The surface this nanobody covers is a patch of strands and neighboring loops on a DUF503 domain-containing protein from a SAR202 cluster bacterium. The structures here are computed, not measured, so every effect on binding is a prediction.

The target: MSESTNMHVGTCKIKLFLPMNLNLKGKRRIVKSLSEQIRSRFNVSVSEIENNELWKIATIGIAIISNKIIVLNQTFDQIFSFIESSNHDLNIISHDIEIIS

The starting nanobody: QVQLQESGGGLVQAGGSLRLSCTYSGQIDRIWALGWFRQAPGKERETVATIQRRSGKTQYADAVKGRFTISRDNAKDTVYLEMNSLKPEDTAVYYCASLDTLPGGGDEFNWGQGTQVTVSS

Folding the sequences together gives this model.
């Protein structure tokens, strides 16, 4: 008989619009900077996760673990707010949150 | 799919003004941004201005800030580019584009045919 665990993994894919970015090098710089800012403020894992040929579009993935689903969603909302407030030359197109329990 | 058609290009003297129009039709519910792009001979296509469909947030290339204005009329499914204080360096083919999310989760640009803008000195 196994005990249930209170382990929840939240993942979020965030699609970003970089309308003024000109090339792959610029996209890599923007994504690296954003990822470092997110990691410095939040206890999360962050990586660019889709090979998008459109250099004006980037997708980052974020993973969080918690014993409470509400904490996962609250952290994602804080990350969205951080991105919107801190980065004038990029915009969130969409996001997709999944909870794995 | 989205179809886009530009109009309003032409020949104008430096310092003059033009207004470009772009009507869009088809599966427009997937559009999340509209924009104007331009391409001069021998150069790569560049972003001029964009407008996000839902928020209305606009962004402009540095070269056109304060001179160009992007706007839209939702009743007419039309996006505009008002170009003032035109310079010879603004000479290019101007393209309207939509940025759409595909059903499979990818994204694509849909392009109009382009309209020529020529600014003489």
């Amino acid at each position: 008989m196994s005990e249930s665990t209170n382990m929840h993994v939240g993942t979020c894919k965030i699609k970003l619009f970089l309308p003024m970015n000109l090339n792959l090098k610029g996209k890599r710089r923007i994504v690296k900077s954003l990822s470092e800012q997110i990691r410095s403020r939040f206890n999360v894992s962050v990586s660019e996760i889709e090979n998008n040929e459109l250099w004006k579009i980037a997708t980052i993935g974020i993973a969080i673990i918690s014993n409470k689903i509400i904490v996962l969603n609250q952290t994602f909302d804080q990350i969205f707010s951080f991105i919107e407030s801190s980065n004038h030359d990029l915009n969130i197109i969409s996001h997709d949150i999944e909870i794995i329990s | 799919q989205v179809q886009l058609q530009e109009s309003g290009g032409g020949l104008v003297q430096a310092g003059g003004s033009l207004r470009l129009s772009c009507t869009y039709s088809g599966q427009i519910d997937r559009i999340w941004a509209l924009g104007w792009f331009r391409q001069a001979p021998g150069k790569e296509r560049e972003t001029v201005a964009t407008i996000q469909r839902r928020s209305g947030k606009t962004q402009y290339a540095d070269a056109v800030k304060g001179r160009f204005t992007i706007s839209r009329d939702n009743a007419k499914d039309t996006v505009y580019l008002e170009m003032n204080s035109l310079k010879p360096e603004d000479t290019a083919v101007y393209y309207c584009a939509s940025l759409d999310t595909l059903p499979g989760g990818g994204d694509e640009f849909n392009w109009g045919q382009g309209t020529q803008v020529t600014v003489s000195s």

Residues are numbered sequentially along each chain, without an antibody numbering scheme. The target's strands present K15, F17, I57, N91 and I93, and its loops add P19, M20, L54, K56 and H88. The binder meets them with all three CDR loops and the framework residue T47. Each variant is built on the running best and compared with it.

What happens when D107V replaces a charge in CDR3 with a small hydrophobic side chain? The variant is predicted to bind better. The binder's D107 lies against the target's K15 and I57 and forms a salt bridge with K15. Valine gives up the bridge, keeps both neighbors and reaches the target's I93. The binder's F109 also gains contact with the target's F17 and I57. An exposed salt bridge is often worth little, and nonpolar packing probably suits this spot more. D107V is carried forward as the running best.

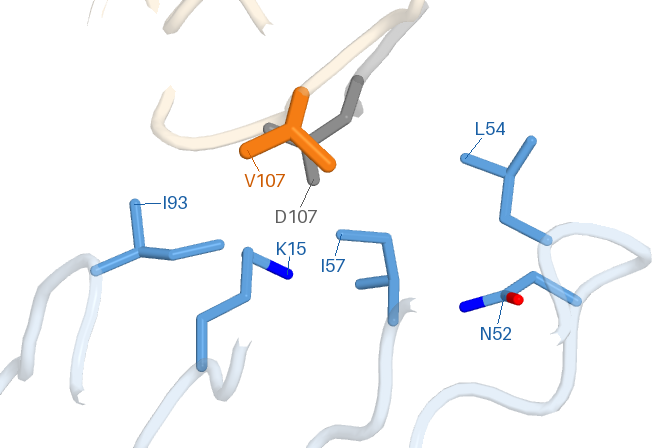
D107V near the target's K15, I57 and I93, with the old side chain in gray, the new one in orange and target residues in blue. Here and below, any dashes link polar atoms that lie close in one sampled model; the text goes by what most predictions agree on, which may be fewer bonds.

How about D29S/T101V, in CDR1 and CDR3? Predicted binding stays about the same. Neither aspartate nor serine at binder position 29 holds a steady contact, and valine at 101 only grazes the target's I93, as threonine does.

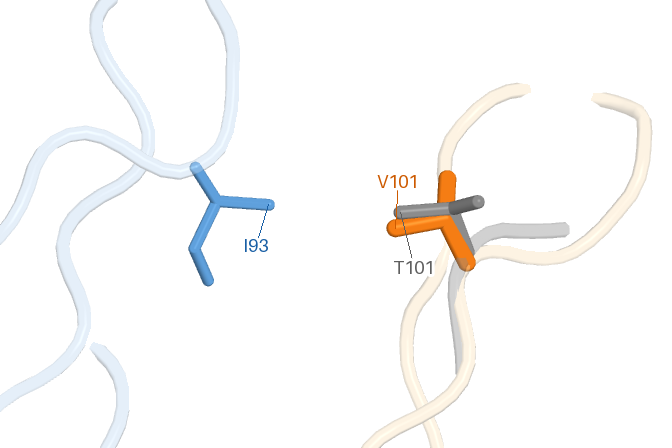
T101V beside the target's I93.

What does Q59F/L99T do? This pair is predicted to bind much worse, and the binder adopts a different pose. In CDR2, Q59 hydrogen-bonds to the target's N91 and the backbone of H88, whereas phenylalanine rests against N87, H88 and D89. In CDR3, L99 sits against the target's F17 and I57. Threonine keeps F17 but trades I57 for P19, bonding to its backbone. Either the lost hydrogen bonds or the smaller, more polar residue at 99 could be responsible.

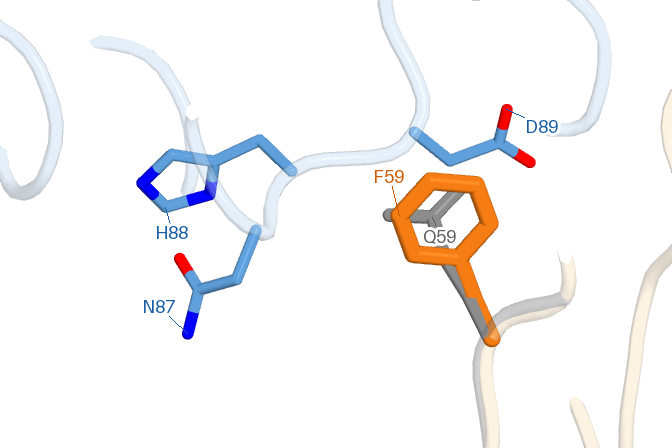
Q59F with the target's N87, H88 and D89, the old binder laid onto the new pose.

Does W32F, a smaller ring in CDR1, make a difference? Binding is predicted to be essentially unchanged. Phenylalanine keeps tryptophan's contacts with the target's F17, N91 and I93 and adds I92, while the binder's V107 loses touch with the target's K15. Either ring seems able to cover this patch, and the running best keeps W32.

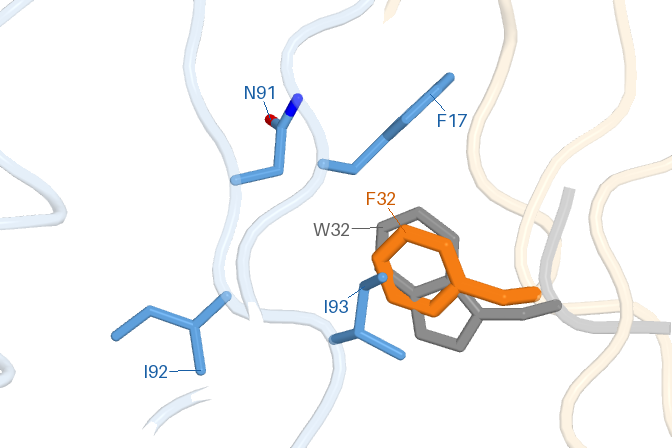
W32F among the target's F17, N91, I92 and I93.

What comes of the larger side chains in T101M/V107F? They are predicted to impair binding. Methionine at 101 still only brushes the target's I93, and phenylalanine at 107 meets the same K15, I57 and I93 as valine. However, the binder's F109 loses the target's F17 and I57. The new ring may crowd F109 out, though the two changes are not tested separately.

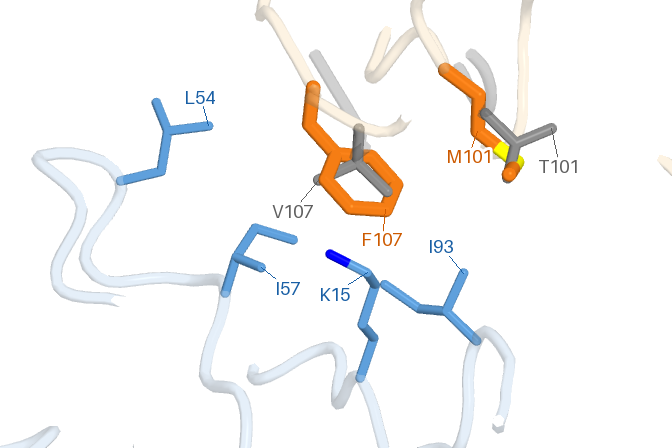
V107F and T101M, with the target's K15, L54, I57 and I93.

What if G106E puts an acid into CDR3? The prediction shows no real change in binding. The binder's G106 makes only glancing contact with the target's K15, and glutamate ends up near the target's E50, a like charge. Any repulsion seems mild, perhaps because water screens it.

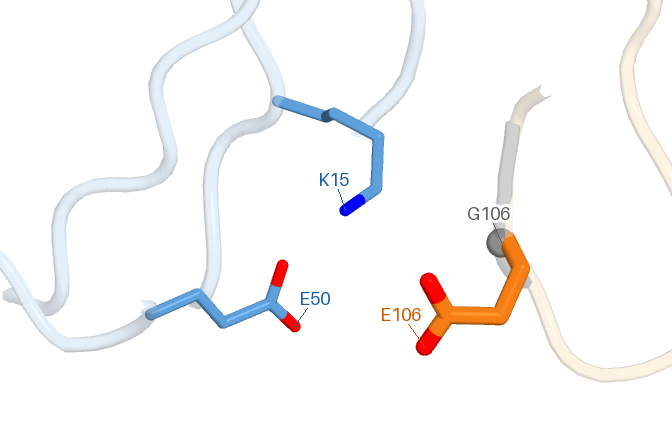
G106E with the target's K15 and E50.

And G105D, one position earlier? This variant is predicted to bind about as well as the running best. The binder's G105 skims the target's K15, while aspartate sits near the target's D96. Here too an acid finds a like charge, at no apparent cost or benefit.

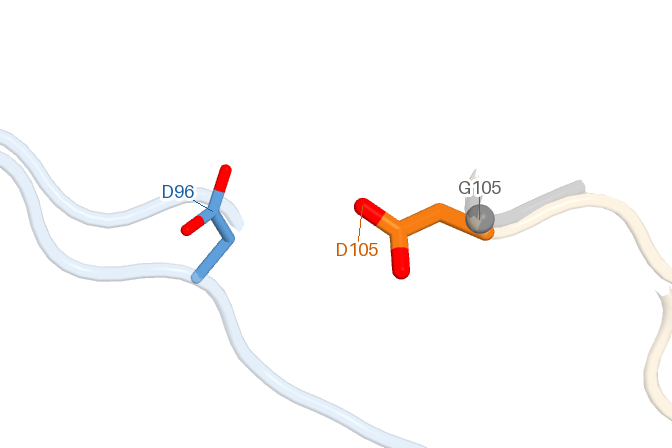
G105D near the target's D96.

How does W32Q/L99M fare? It is predicted to bind worse. Glutamine at 32 retains the target's I93 but lets go of F17 and N91, and methionine at 99 keeps F17 while swapping I57 for I93. The binder's A33 gains contact with the target's F17, but Q52 loses its hydrogen bond to the target's N91. Flexible chains may cover this surface less snugly than a ring and a branched leucine, although the blame cannot be divided.

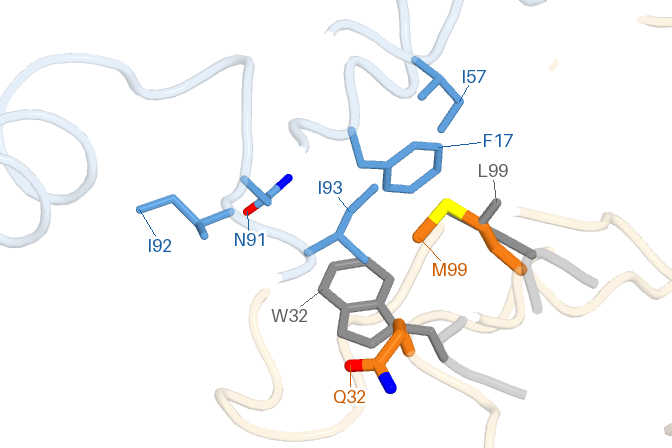
L99M and W32Q, with the target's F17, I57, N91, I92 and I93.

What happens when Q59S shortens that CDR2 side chain? Predicted binding holds roughly steady. Serine loses glutamine's hydrogen bonds to the target's H88 backbone and N91, and only lightly touches P19, M20 and D89. Those bonds appear dispensable, which shifts suspicion in Q59F/L99T toward L99T without clearing the bulky phenylalanine.

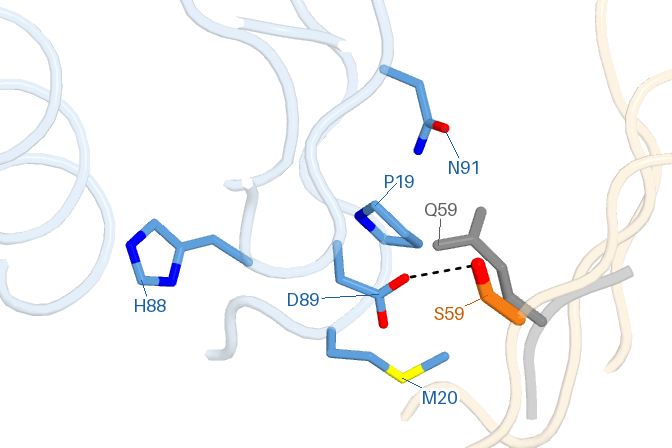
Q59S with the target's P19, M20, H88, D89 and N91.

What about T50W, also in CDR2? This change is predicted to impair binding. Threonine lies against the target's F17, and tryptophan extends that contact to P19. But the binder's T47 loses its hydrogen bond to the backbone of the target's P19. The large ring plausibly wedges the framework away from that loop, so extra contact in one place costs a bond in another.

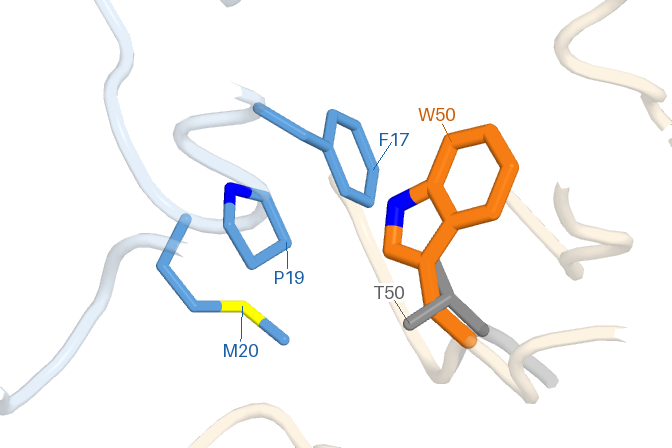
T50W beside the target's F17, P19 and M20.

Where does L99M/V107A lead? The variant is predicted to bind much worse. In the running best, the binder's L99 covers the target's F17 and I57, and V107 covers K15, I57 and I93. The variant settles into no reliable pose, so its contacts cannot be read. Altering both side chains around the target's I57 may undermine the nonpolar center of the interface.

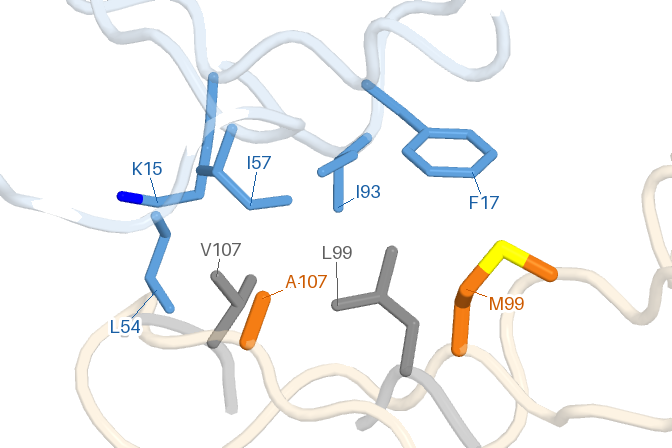
V107A and L99M, with the target's K15, F17, L54, I57 and I93.

What is the effect of W32I/T50K? Binding is predicted to be worse, and the pose shifts. Isoleucine at 32 keeps only the target's I93. Lysine at 50 leaves the target's F17 for M20 and a hydrogen bond to the backbone of W55. Meanwhile the binder's T47 loses its bonds to the target's P19 and K56. The result fits a preference for a ring at 32, a small residue at 50, or both.

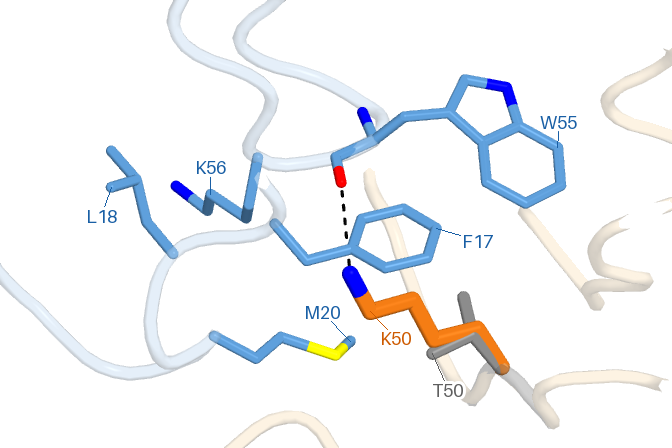
T50K with the target's F17, M20, W55 and K56, the old binder laid onto the new pose.

What do the two tyrosines of Q59Y/G105Y bring? Predicted binding is about level, although the pose moves. Y59 gives up glutamine's hydrogen bonds and lies against the target's M20 and N21. Y105, replacing a glycine that hardly engages, meets the target's H95 and D96 and makes a backbone hydrogen bond with S94. The binder's T47 trades the target's P19 and M20 for a bond to the backbone of L54. Gains and losses may simply cancel.

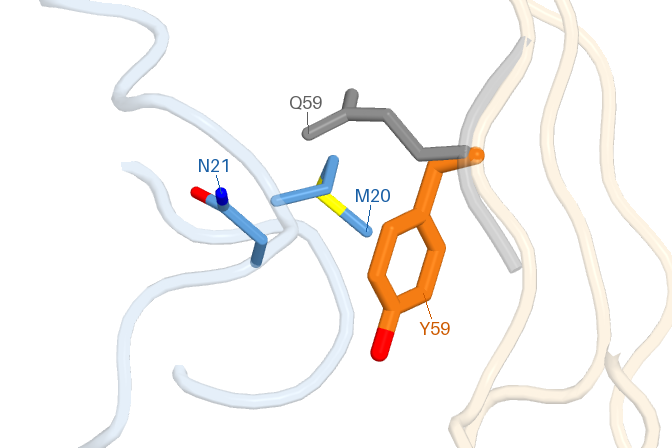
Q59Y with the target's M20 and N21, the old binder laid onto the new pose.

Does W32F/R53Y move things? It is predicted to leave binding much as it is. F32 again adds the target's I92 to the contacts tryptophan makes. Neither arginine nor tyrosine at 53, in CDR2, holds a lasting contact, consistent with a result like that of W32F alone.

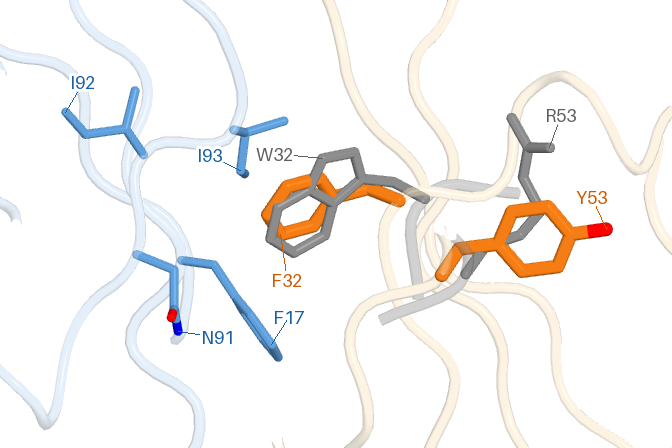
W32F and R53Y, with the target's F17, N91, I92 and I93.

What happens when F109W enlarges a ring in CDR3? This single change is predicted to impair binding severely. Phenylalanine touches the target's F17 and I57, while tryptophan holds only F17. That loss alone hardly explains so large an effect, but the bigger ring may fit poorly in a tight space.

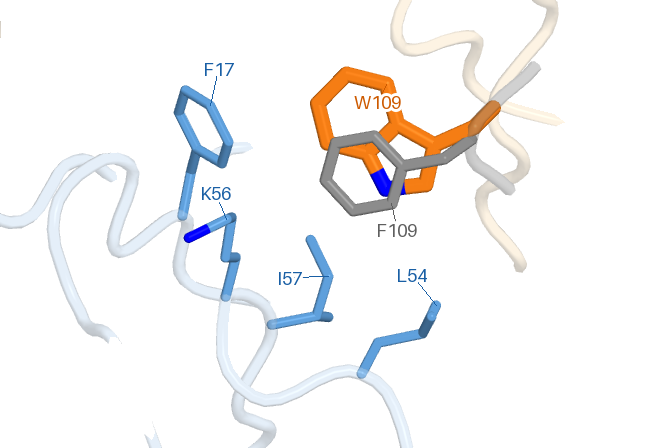
F109W with the target's F17, L54, K56 and I57.

How does W32F/T101F compare? It is predicted to bind worse. F101 presses against the target's I93, which threonine only grazes, while F32 keeps the target's F17 and I93 but lacks N91 and I92. Since W32F alone is neutral, T101F is the likely cause, perhaps because its ring nudges F32 out of place.

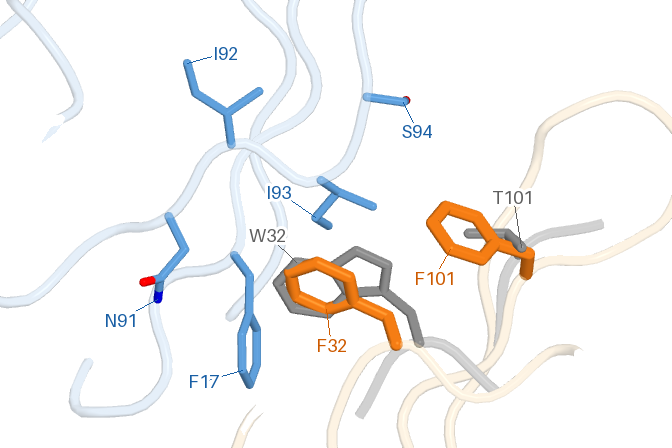
W32F and T101F, with the target's F17, N91, I92, I93 and S94.

And W32F/Q52I? This pair is predicted to improve binding. F32 covers the target's F17, N91, I92 and I93. In CDR2, isoleucine gives up the hydrogen bond from Q52 to the target's N91, but lies against both N91 and F17. The binder's A33 also reaches the target's F17, T50 reaches P19, and K57 bonds to the backbone of H88. Because W32F alone is neutral, the gain points to Q52I, at least alongside F32, probably through more complete burial of the target's F17. Both changes join D107V in the running best.

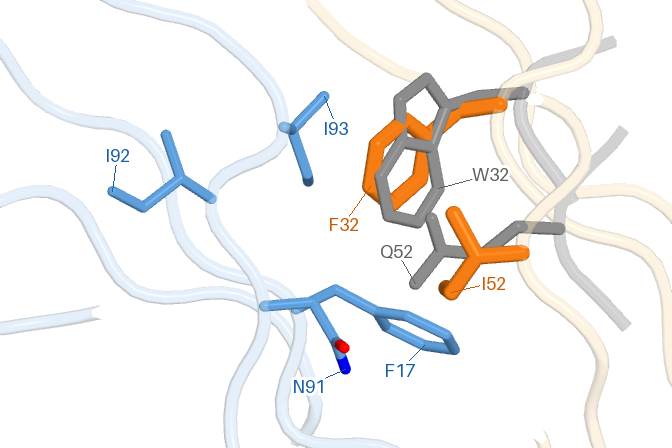
W32F and Q52I, with the target's F17, N91, I92 and I93.

What does G105D/V107Y do to this design? The variant is predicted to bind worse. Aspartate at 105 only brushes the target's K15 and S94, little more than glycine does. Tyrosine at 107 keeps the target's K15 and I57 but exchanges I93 for L54. G105D is neutral on the earlier running best, so the tyrosine is the likelier cause, echoing the variant with phenylalanine here.

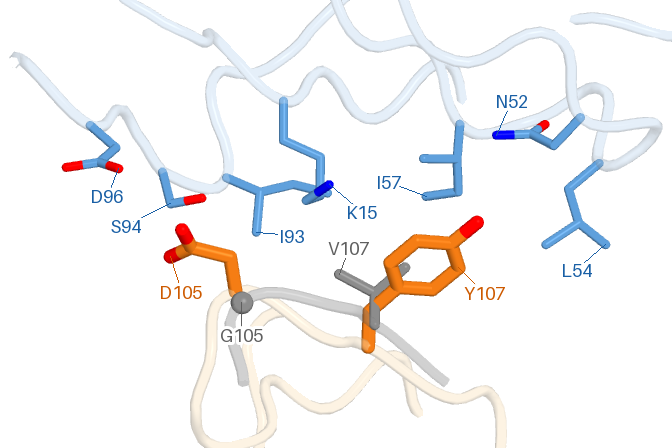
V107Y and G105D, with the target's K15, L54, I57, I93, S94 and D96.

What about L99H? A large drop in binding is predicted. Histidine keeps leucine's contact with the target's F17 but loses I57. The disturbance spreads, as the binder's F32 loses the target's N91 and I92, and V107 loses I93. A flat, polar ring seems ill suited to this nonpolar spot.

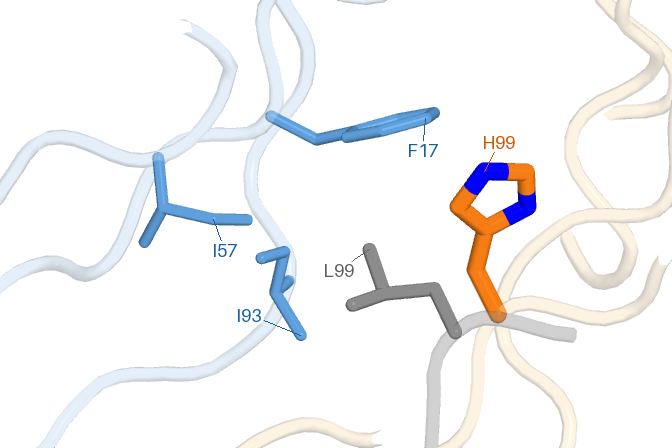
L99H with the target's F17, I57 and I93.

The best design overall is W32F/Q52I/D107V. It is predicted to bind much better than the starting nanobody, and its interface is modeled with confidence.

Its sequence: QVQLQESGGGLVQAGGSLRLSCTYSGQIDRIFALGWFRQAPGKERETVATIIRRSGKTQYADAVKGRFTISRDNAKDTVYLEMNSLKPEDTAVYYCASLDTLPGGGVEFNWGQGTQVTVSS

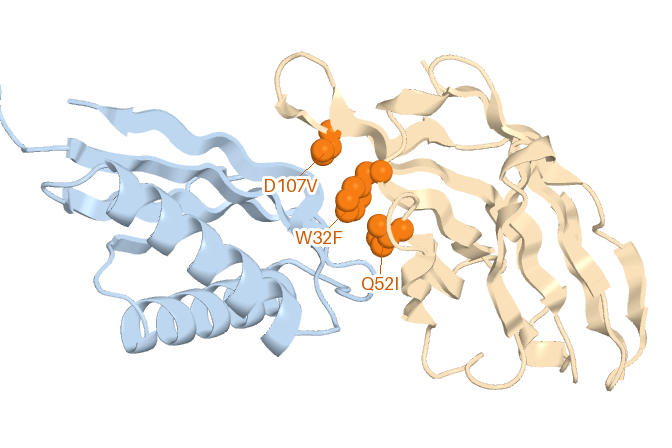
The final complex, with the target in pale blue, the binder in pale orange and the side chains that differ from the start as orange spheres.

For this target, the predictions favor a close nonpolar fit around its F17, I57 and I93. On the binder, that means an aromatic ring at 32, isoleucine at 52, leucine at 99, valine at 107 and phenylalanine at 109. A small threonine at 50 appears to leave room for the binder's T47 to bond with the target's P19 backbone and K56. The binder's K57 and Q59 add hydrogen bonds around the target's H88 to N91, though those from Q59 seem optional. Binder positions 29, 53, 105 and 106 tolerate the changes tried, with no sign of gain.

The predictions argue against replacing L99, losing the ring at 32, or adding bulk at 50, 107 or 109 or a ring at 101, though several of these lessons rest on paired changes. They favor compact hydrophobic side chains that fit beside their neighbors, even at the price of a salt bridge or a hydrogen bond.